The starting design was an antibody Fv that sat against a largely helical patch of Tail protein X from Chryseobacterium sp. 7, gripping it mainly with the heavy-chain loops. Nothing here was measured: the structures and every effect on binding came from computational prediction.

Target sequence: MADTIQYITQDGERWDSISWKMYGTVREIPRLISANPQVPISERLKAGTVLVVPVLESYNLKTDKDQLPPWKQ

Starting design: VH: QVQLQQSGAELMKPGASVKISCKATGYTLIYNYIEWVKQRPGHGLEWIGEILPLYDITHYNEKFKGKATFTADKSSNTAYMQLSSLTSEDSAVYYCARLDKGGDRNIIYWGQGTSVTVSS VL: DIKMTQSPSSMYASLGERVTITCKASQDIKNNLNWFQQKPGKSPKTLIYRANELLDGVPSRFSGSGSGQDYSLTISSLEYEDMGIYYCLQLGGLPFTFGSGTKLEIK

Predicted structure:
Amino acid sequence: MADTIQYITQDGERWDSISWKMYGTVREIPRLISANPQVPISERLKAGTVLVVPVLESYNLKTDKDQLPPWKQ
Amino acid sequence: QVQLQQSGAELMKPGASVKISCKATGYTLIYNYIEWVKQRPGHGLEWIGEILPLYDITHYNEKFKGKATFTADKSSNTAYMQLSSLTSEDSAVYYCARLDKGGDRNIIYWGQGTSVTVSS
Amino acid sequence: DIKMTQSPSSMYASLGERVTITCKASQDIKNNLNWFQQKPGKSPKTLIYRANELLDGVPSRFSGSGSGQDYSLTISSLEYEDMGIYYCLQLGGLPFTFGSGTKLEIK
Repeated sequence: MADTIQYITQDGERWDSISWKMYGTVREIPRLISANPQVPISERLKAGTVLVVPVLESYNLKTDKDQLPPWKQ
Repeated sequence: QVQLQQSGAELMKPGASVKISCKATGYTLIYNYIEWVKQRPGHGLEWIGEILPLYDITHYNEKFKGKATFTADKSSNTAYMQLSSLTSEDSAVYYCARLDKGGDRNIIYWGQGTSVTVSS
Repeated sequence: DIKMTQSPSSMYASLGERVTITCKASQDIKNNLNWFQQKPGKSPKTLIYRANELLDGVPSRFSGSGSGQDYSLTISSLEYEDMGIYYCLQLGGLPFTFGSGTKLEIK
């Protein structure tokens, strides 16, 4: 059973930004979406949306070009 | 059940371009990374790259930059790979695959493959 | 790039025999490894994920083990339907890379 933490969104926040904040990579967007089936899927989230964020202890995420947020690539 | 349906076999001339489709049924493809893989007899398997259609995020294997281009159509739940400037070295079977990251998983689910033959 | 060294490249085995196939990664991939089977003219079928987790519908005679850089796929008692080519795939870093394959034939 994986541990989880809670993340509360700001208005207009995007899944890629949250993935970057939580994991240091944009590659975990699908894991975030899968963990939150109660949230309607859209490019931008409403403020105050409570997300379940899985903890990935076994994956020490490393920075490289493909882990940068989309706006810094 | 979740399935990836790829377009049919292609017989192409050198220098042409080809576009391979990969349509998902049973889940929303747009919110998941779709992997593209090349298989040639005697050369094993090579990862070409991936796309996340939600934000058009792409990652390419350096070997295929300039050769392969990924796109997706959100309305049809379909991903595409275009191969440009075809040569005989591009003759291969091409797979799309879904990377499932649900829970703690990291699983590749394979499409049925698309054969591309480039005549000399 | 993470190199995957798979061995053996081919083998013959008898029905009921225990078969082991290995993959070594050039660096720690933290169990981000799939094993898959491909039969002639068919698409690949994933058997194992996270190095040791069996997909639903895969016979229990298949198992995976290992950690870090060293991984193994074992078939405890070989059946005729197990003929084919087996590959490992590391998902620990981009570009994703494959083992060279192991062709398994039943004598």

Residues are numbered sequentially along each chain, and binder positions are labelled heavy or light. In CDR-H2, heavy Y55 lay among target R14, W15, D16, I29 and E43, while heavy E50 formed a salt bridge with target R27. In CDR-H1, heavy Y31 rested on target I33 and I41, and heavy Y33 on target R27 and P30. CDR-H3 offered backbone hydrogen bonds to target R31, and its heavy K101 paired with target E28. The light chain touched target R27, S58 and Y59. Each mutant was built on the baseline, the best design up to that point, and compared with it.

Heavy L54F raised predicted affinity. The leucine in CDR-H2 had only grazed target W15, I33 and E43, whereas the phenylalanine packed against them and against target I41. Heavy L52 also settled onto target P30, though a salt bridge from heavy K74 to target E43 was lost. The broad ring probably filled a mostly hydrophobic surface that leucine had left poorly covered. This mutant became the baseline.

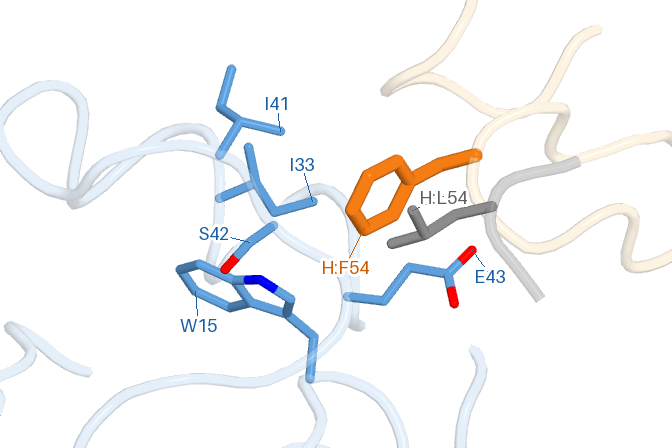
Heavy L54F beside target W15, I33, I41, S42 and E43, with the old side chain in gray, the new one in orange and target residues in blue. Each close-up shows one of several predicted models, with close polar atoms joined by dashes; the text follows the consensus of the predictions, so the two can differ.

With heavy Y55R, predicted affinity fell sharply. The tyrosine had both packed into its site and hydrogen-bonded to the backbone of target W15 and E43. Arginine replaced all this with a salt bridge to target D16, while bringing its charge close to target R14. The ion pair was apparently poor compensation for a well-seated ring.

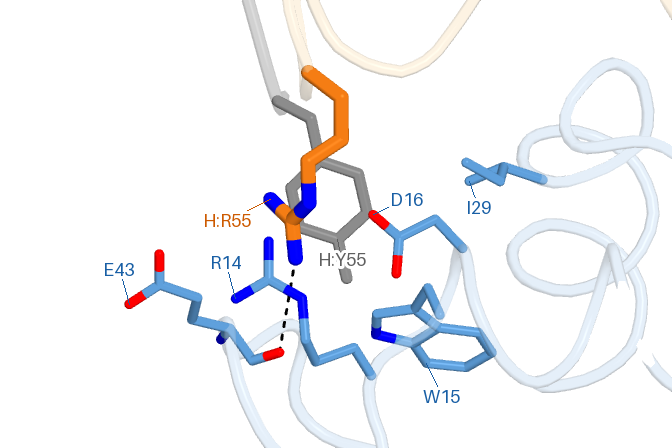
Heavy Y55R with target R14, W15, D16, I29 and E43.

Heavy G102S left predicted affinity about level. Like the glycine, the serine only skimmed target R31 and S34, and a hydrogen bond from heavy N106 to target R31 disappeared. The baseline kept its glycine.

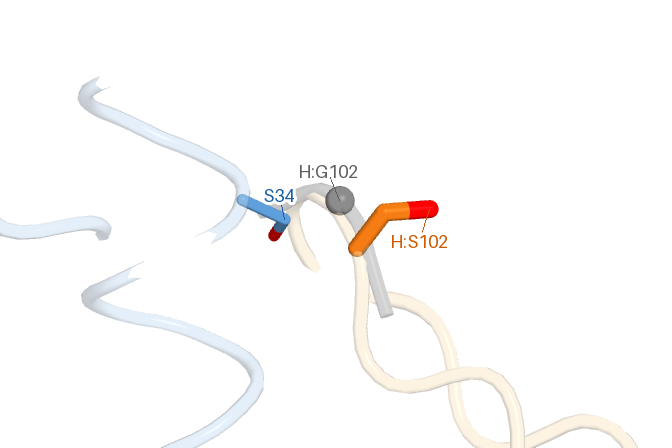
Heavy G102S near target S34.

Predicted affinity fell with heavy Y55N. Asparagine can form hydrogen bonds, but it made none of the tyrosine's and scarcely reached target I29. Heavy F54 gained contact with that isoleucine, as it had in the arginine mutant, but polarity without the ring's reach seemed insufficient.

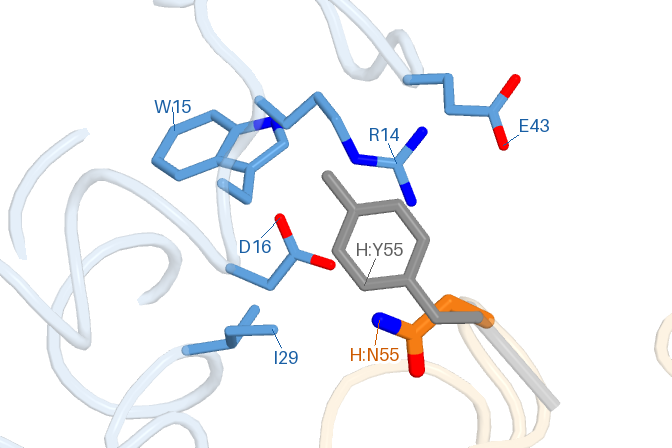
Heavy Y55N with target R14, W15, D16, I29 and E43.

Heavy Y31D also lowered predicted affinity. The tyrosine had spanned target I33 and I41, while the aspartate touched only I33. A short, charged side chain was probably a poor cover for these isoleucines, which offer a carboxylate no partner.

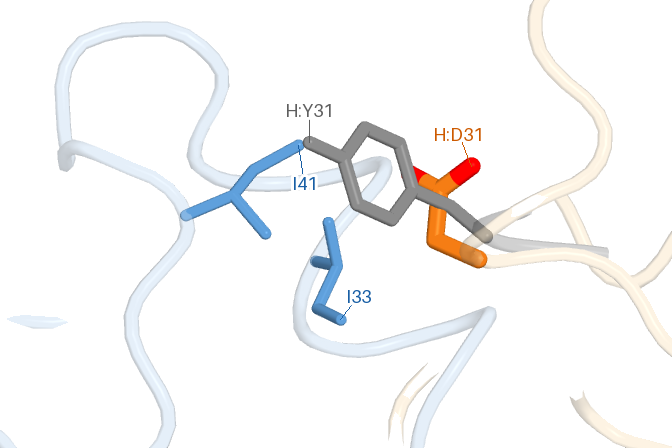
Heavy Y31D against target I33 and I41.

Heavy I57V + heavy G103Y brought a steep fall in predicted affinity. In CDR-H2, the valine gave up the isoleucine's faint touch on target I29. In CDR-H3, the tyrosine kept the glycine's backbone hydrogen bond to target R31 and added packing on target T4, A35 and P54. These contacts did not explain the loss, and neither swap could be blamed alone.

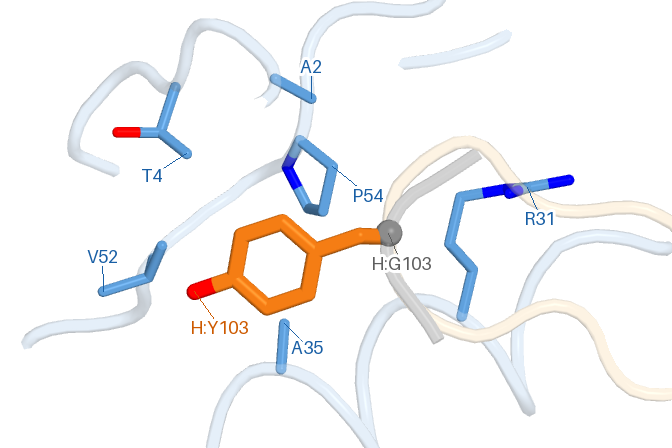
Heavy G103Y with target A2, T4, R31, A35, V52 and P54.

Heavy Y55I cut predicted affinity severely. Isoleucine still packed on target D16 and I29, but lost the tyrosine's contacts with target R14, W15 and E43, including the backbone hydrogen bonds. With charged, polar and aliphatic replacements all falling short, the site appeared to need a ring and a hydroxyl together.

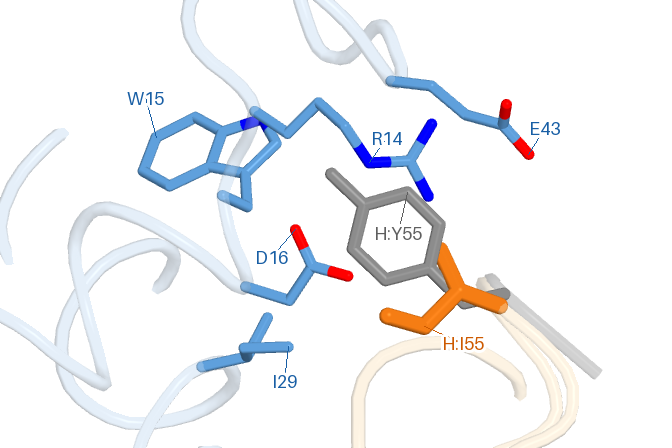
Heavy Y55I with target R14, W15, D16, I29 and E43.

For heavy L52F + heavy G103R, predicted affinity dropped. The phenylalanine covered target I29 and P30 as the leucine had, and the arginine merely retained the backbone bond to target R31. Meanwhile heavy Y31 came away from target I33, and heavy F54 from target W15 and I33. The added bulk may have unseated these neighbours, although the two swaps' effects could not be separated.

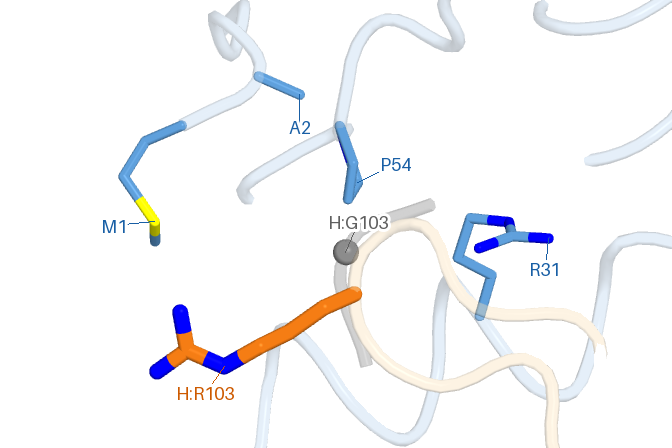
Heavy G103R with target M1, A2, R31 and P54.

Heavy G103P reduced predicted affinity. Proline brushed target R31, S34, A35, P54 and L56 but lost the glycine's backbone bond to R31. Heavy K101 switched its own backbone bond from target R31 to S34, heavy G102 picked up R31, and heavy L52 left target P30. The rigid residue seemed to have rearranged the loop.

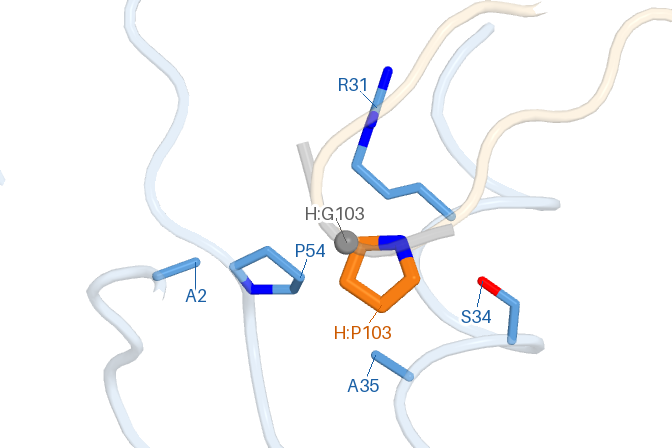
Heavy G103P with target A2, R31, S34, A35 and P54.

Predicted affinity declined with heavy G103M too. Methionine preserved the backbone bond to target R31 and packed on target A35 and P54, yet heavy L52 again lost target P30. Every mutant lacking this glycine had fared worse, which suggested that its small size or backbone freedom mattered more than extra packing.

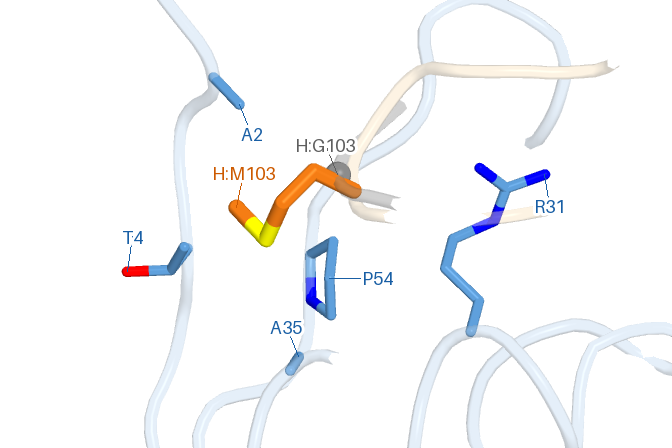
Heavy G103M with target A2, T4, R31, A35 and P54.

With heavy N106D + light N31K, predicted affinity rose. In CDR-H3, the aspartate turned the asparagine's hydrogen bond to target R31 into a salt bridge, despite lying near the like charge of target E28. Light position 31, in CDR-L1, had no lasting contact before or after. The new ion pair was the likelier cause, but neither swap was tested alone. Both entered the baseline.

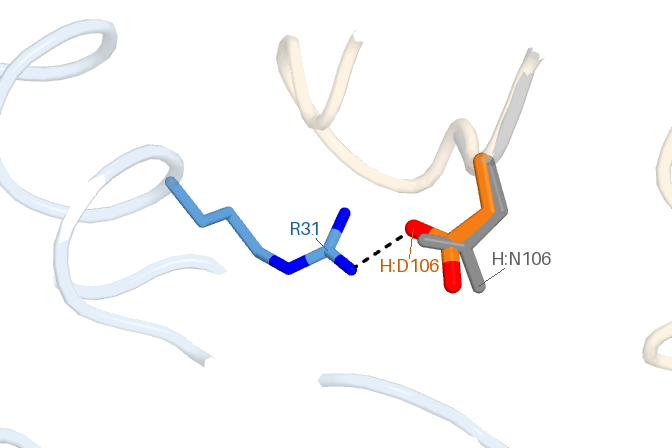
Heavy N106D beside target R31.

Light K30R made no appreciable difference to predicted affinity. The lysine in CDR-L1 had rested on target S58, and the arginine extended to target N60 as well. The charge was unchanged and the extra reach seemed to be worth little, so the lysine stayed.

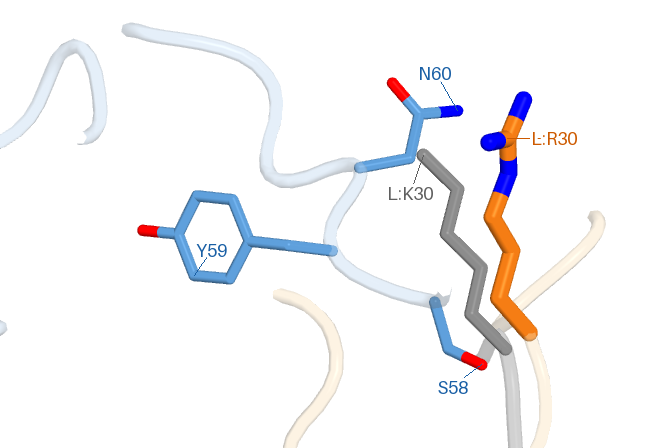
Light K30R with target S58, Y59 and N60.

Heavy Y33W increased predicted affinity. In the baseline, the tyrosine packed on target R27 and P30; the tryptophan did the same and added a hydrogen bond to the backbone of R27. Heavy K101 also gained packing on that arginine, while heavy L52 lost target P30. An indole offers a wide face and a hydrogen-bond donor, which plausibly suited this spot. The swap was carried forward.

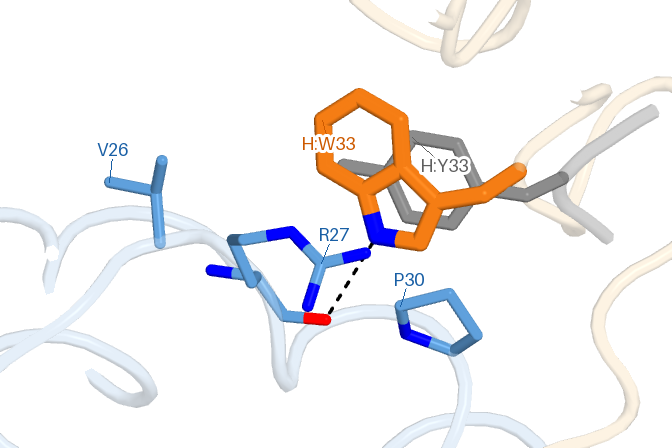
Heavy Y33W with target V26, R27 and P30.

Next door, heavy N32H lowered predicted affinity. The asparagine had hardly touched target P30, and histidine added only a glancing contact with target S34. Heavy W33 gained target V26, but heavy F54 lost target I33 and heavy H59 lost target R27. The cost was probably indirect, through a shift in the surrounding loops.

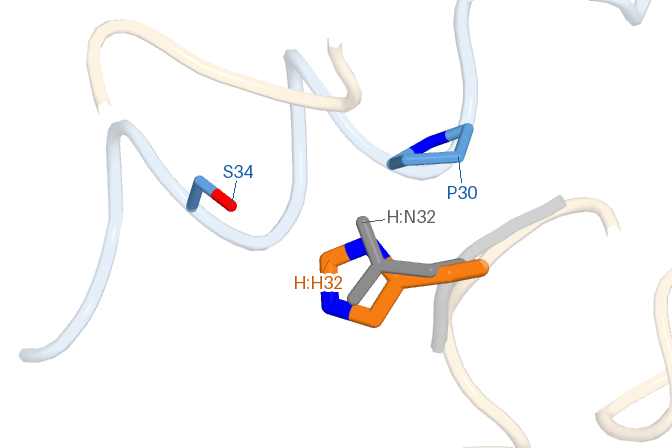
Heavy N32H near target P30 and S34.

Predicted affinity held roughly steady with light K30R + light N32L. Leucine exchanged the asparagine's hydrogen bond to target S58 for packing, while the arginine gained a hydrogen bond to that serine's backbone. The changes may have offset each other, or both may have mattered little. Neither was kept.

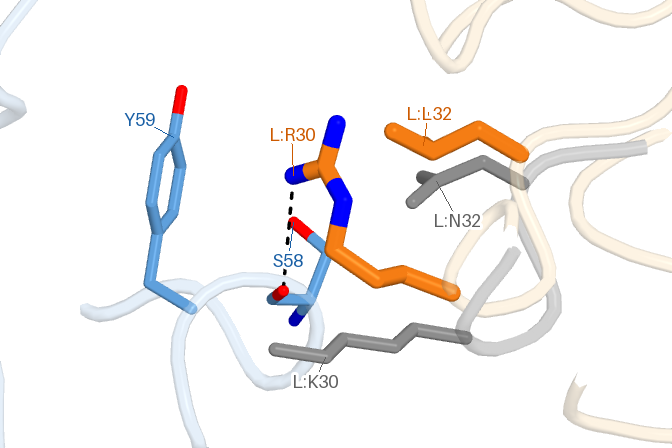
Light K30R + light N32L with target S58 and Y59.

Heavy G102T + light K30R likewise left predicted affinity much as it was. Threonine remained as loosely placed against target R31 and S34 as glycine had been, and arginine rested on target S58 as lysine had. Heavy K101 lost its backbone bond to target R31 without evident cost. The baseline stood.

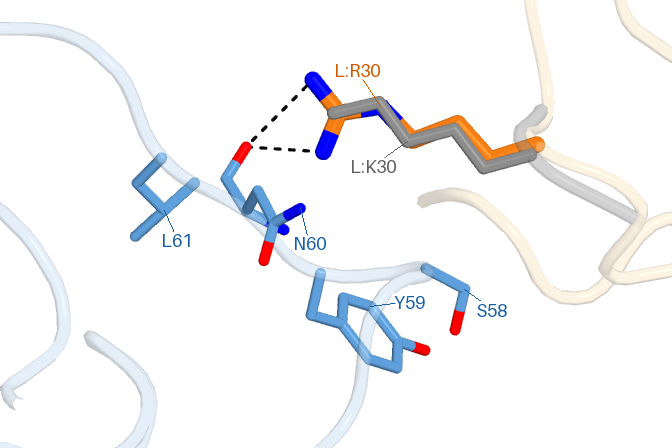
Light K30R with target S58, Y59, N60 and L61.

Heavy L52F + light G92W produced no clear change in predicted affinity. The phenylalanine added target P30 to the leucine's contact with target I29, and the tryptophan in CDR-L3 reached target S58 and Y59, where glycine had made no stable contact. As in the earlier mutant carrying heavy L52F, heavy Y31 lost target I33 and heavy F54 lost target W15 and I33. That recurrence implicated the larger ring at heavy 52, and the gains and losses may have cancelled. The pair was not adopted.

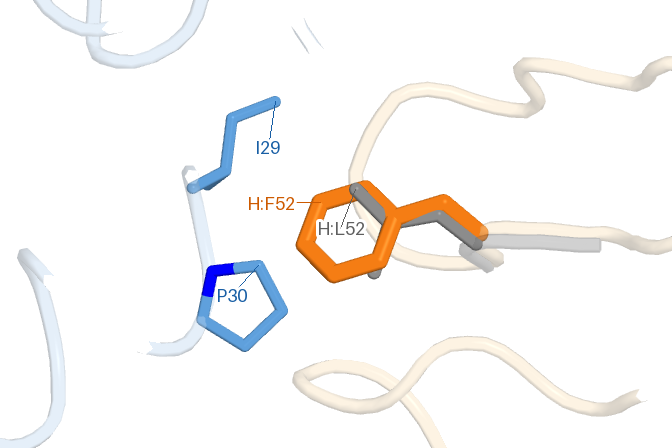
Heavy L52F against target I29 and P30.

The best design was therefore heavy Y33W + heavy L54F + heavy N106D + light N31K. Its predicted affinity was far above that of the start, and its interface was modelled with confidence.

Final design: VH: QVQLQQSGAELMKPGASVKISCKATGYTLIYNWIEWVKQRPGHGLEWIGEILPFYDITHYNEKFKGKATFTADKSSNTAYMQLSSLTSEDSAVYYCARLDKGGDRDIIYWGQGTSVTVSS VL: DIKMTQSPSSMYASLGERVTITCKASQDIKKNLNWFQQKPGKSPKTLIYRANELLDGVPSRFSGSGSGQDYSLTISSLEYEDMGIYYCLQLGGLPFTFGSGTKLEIK

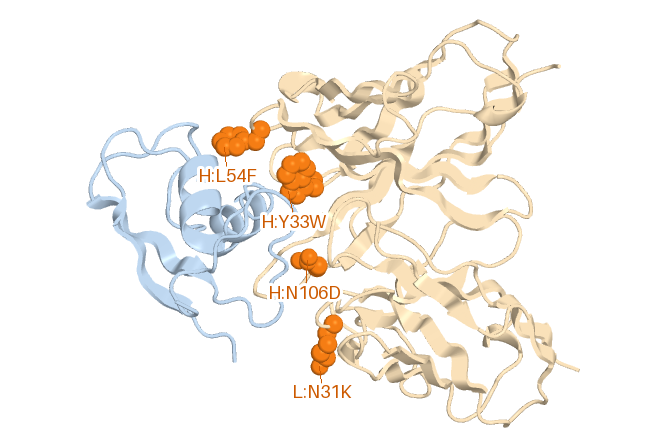
The whole final complex, with the target in pale blue, the binder in pale orange and the side chains that differ from the start as orange spheres.

For this target, the predictions favored a heavy-chain interface rich in aromatic rings: tyrosine at heavy 55 to pack and bond to the backbone of target W15 and E43, phenylalanine at heavy 54 and tyrosine at heavy 31 over target I33 and I41, and tryptophan at heavy 33 on target R27 and P30. Complementary charges accompanied them. Heavy E50 and K101, never varied, paired with target R27 and E28, and heavy D106, favored together with light K31, paired with target R31. The predictions argued against losing the tyrosine at heavy 55, placing aspartate at heavy 31, replacing heavy G103 or enlarging heavy N32 to histidine. A ring at heavy 52 showed no benefit in the pairs tried, nor did small polar side chains at heavy 102 or further light-chain contacts around target S58.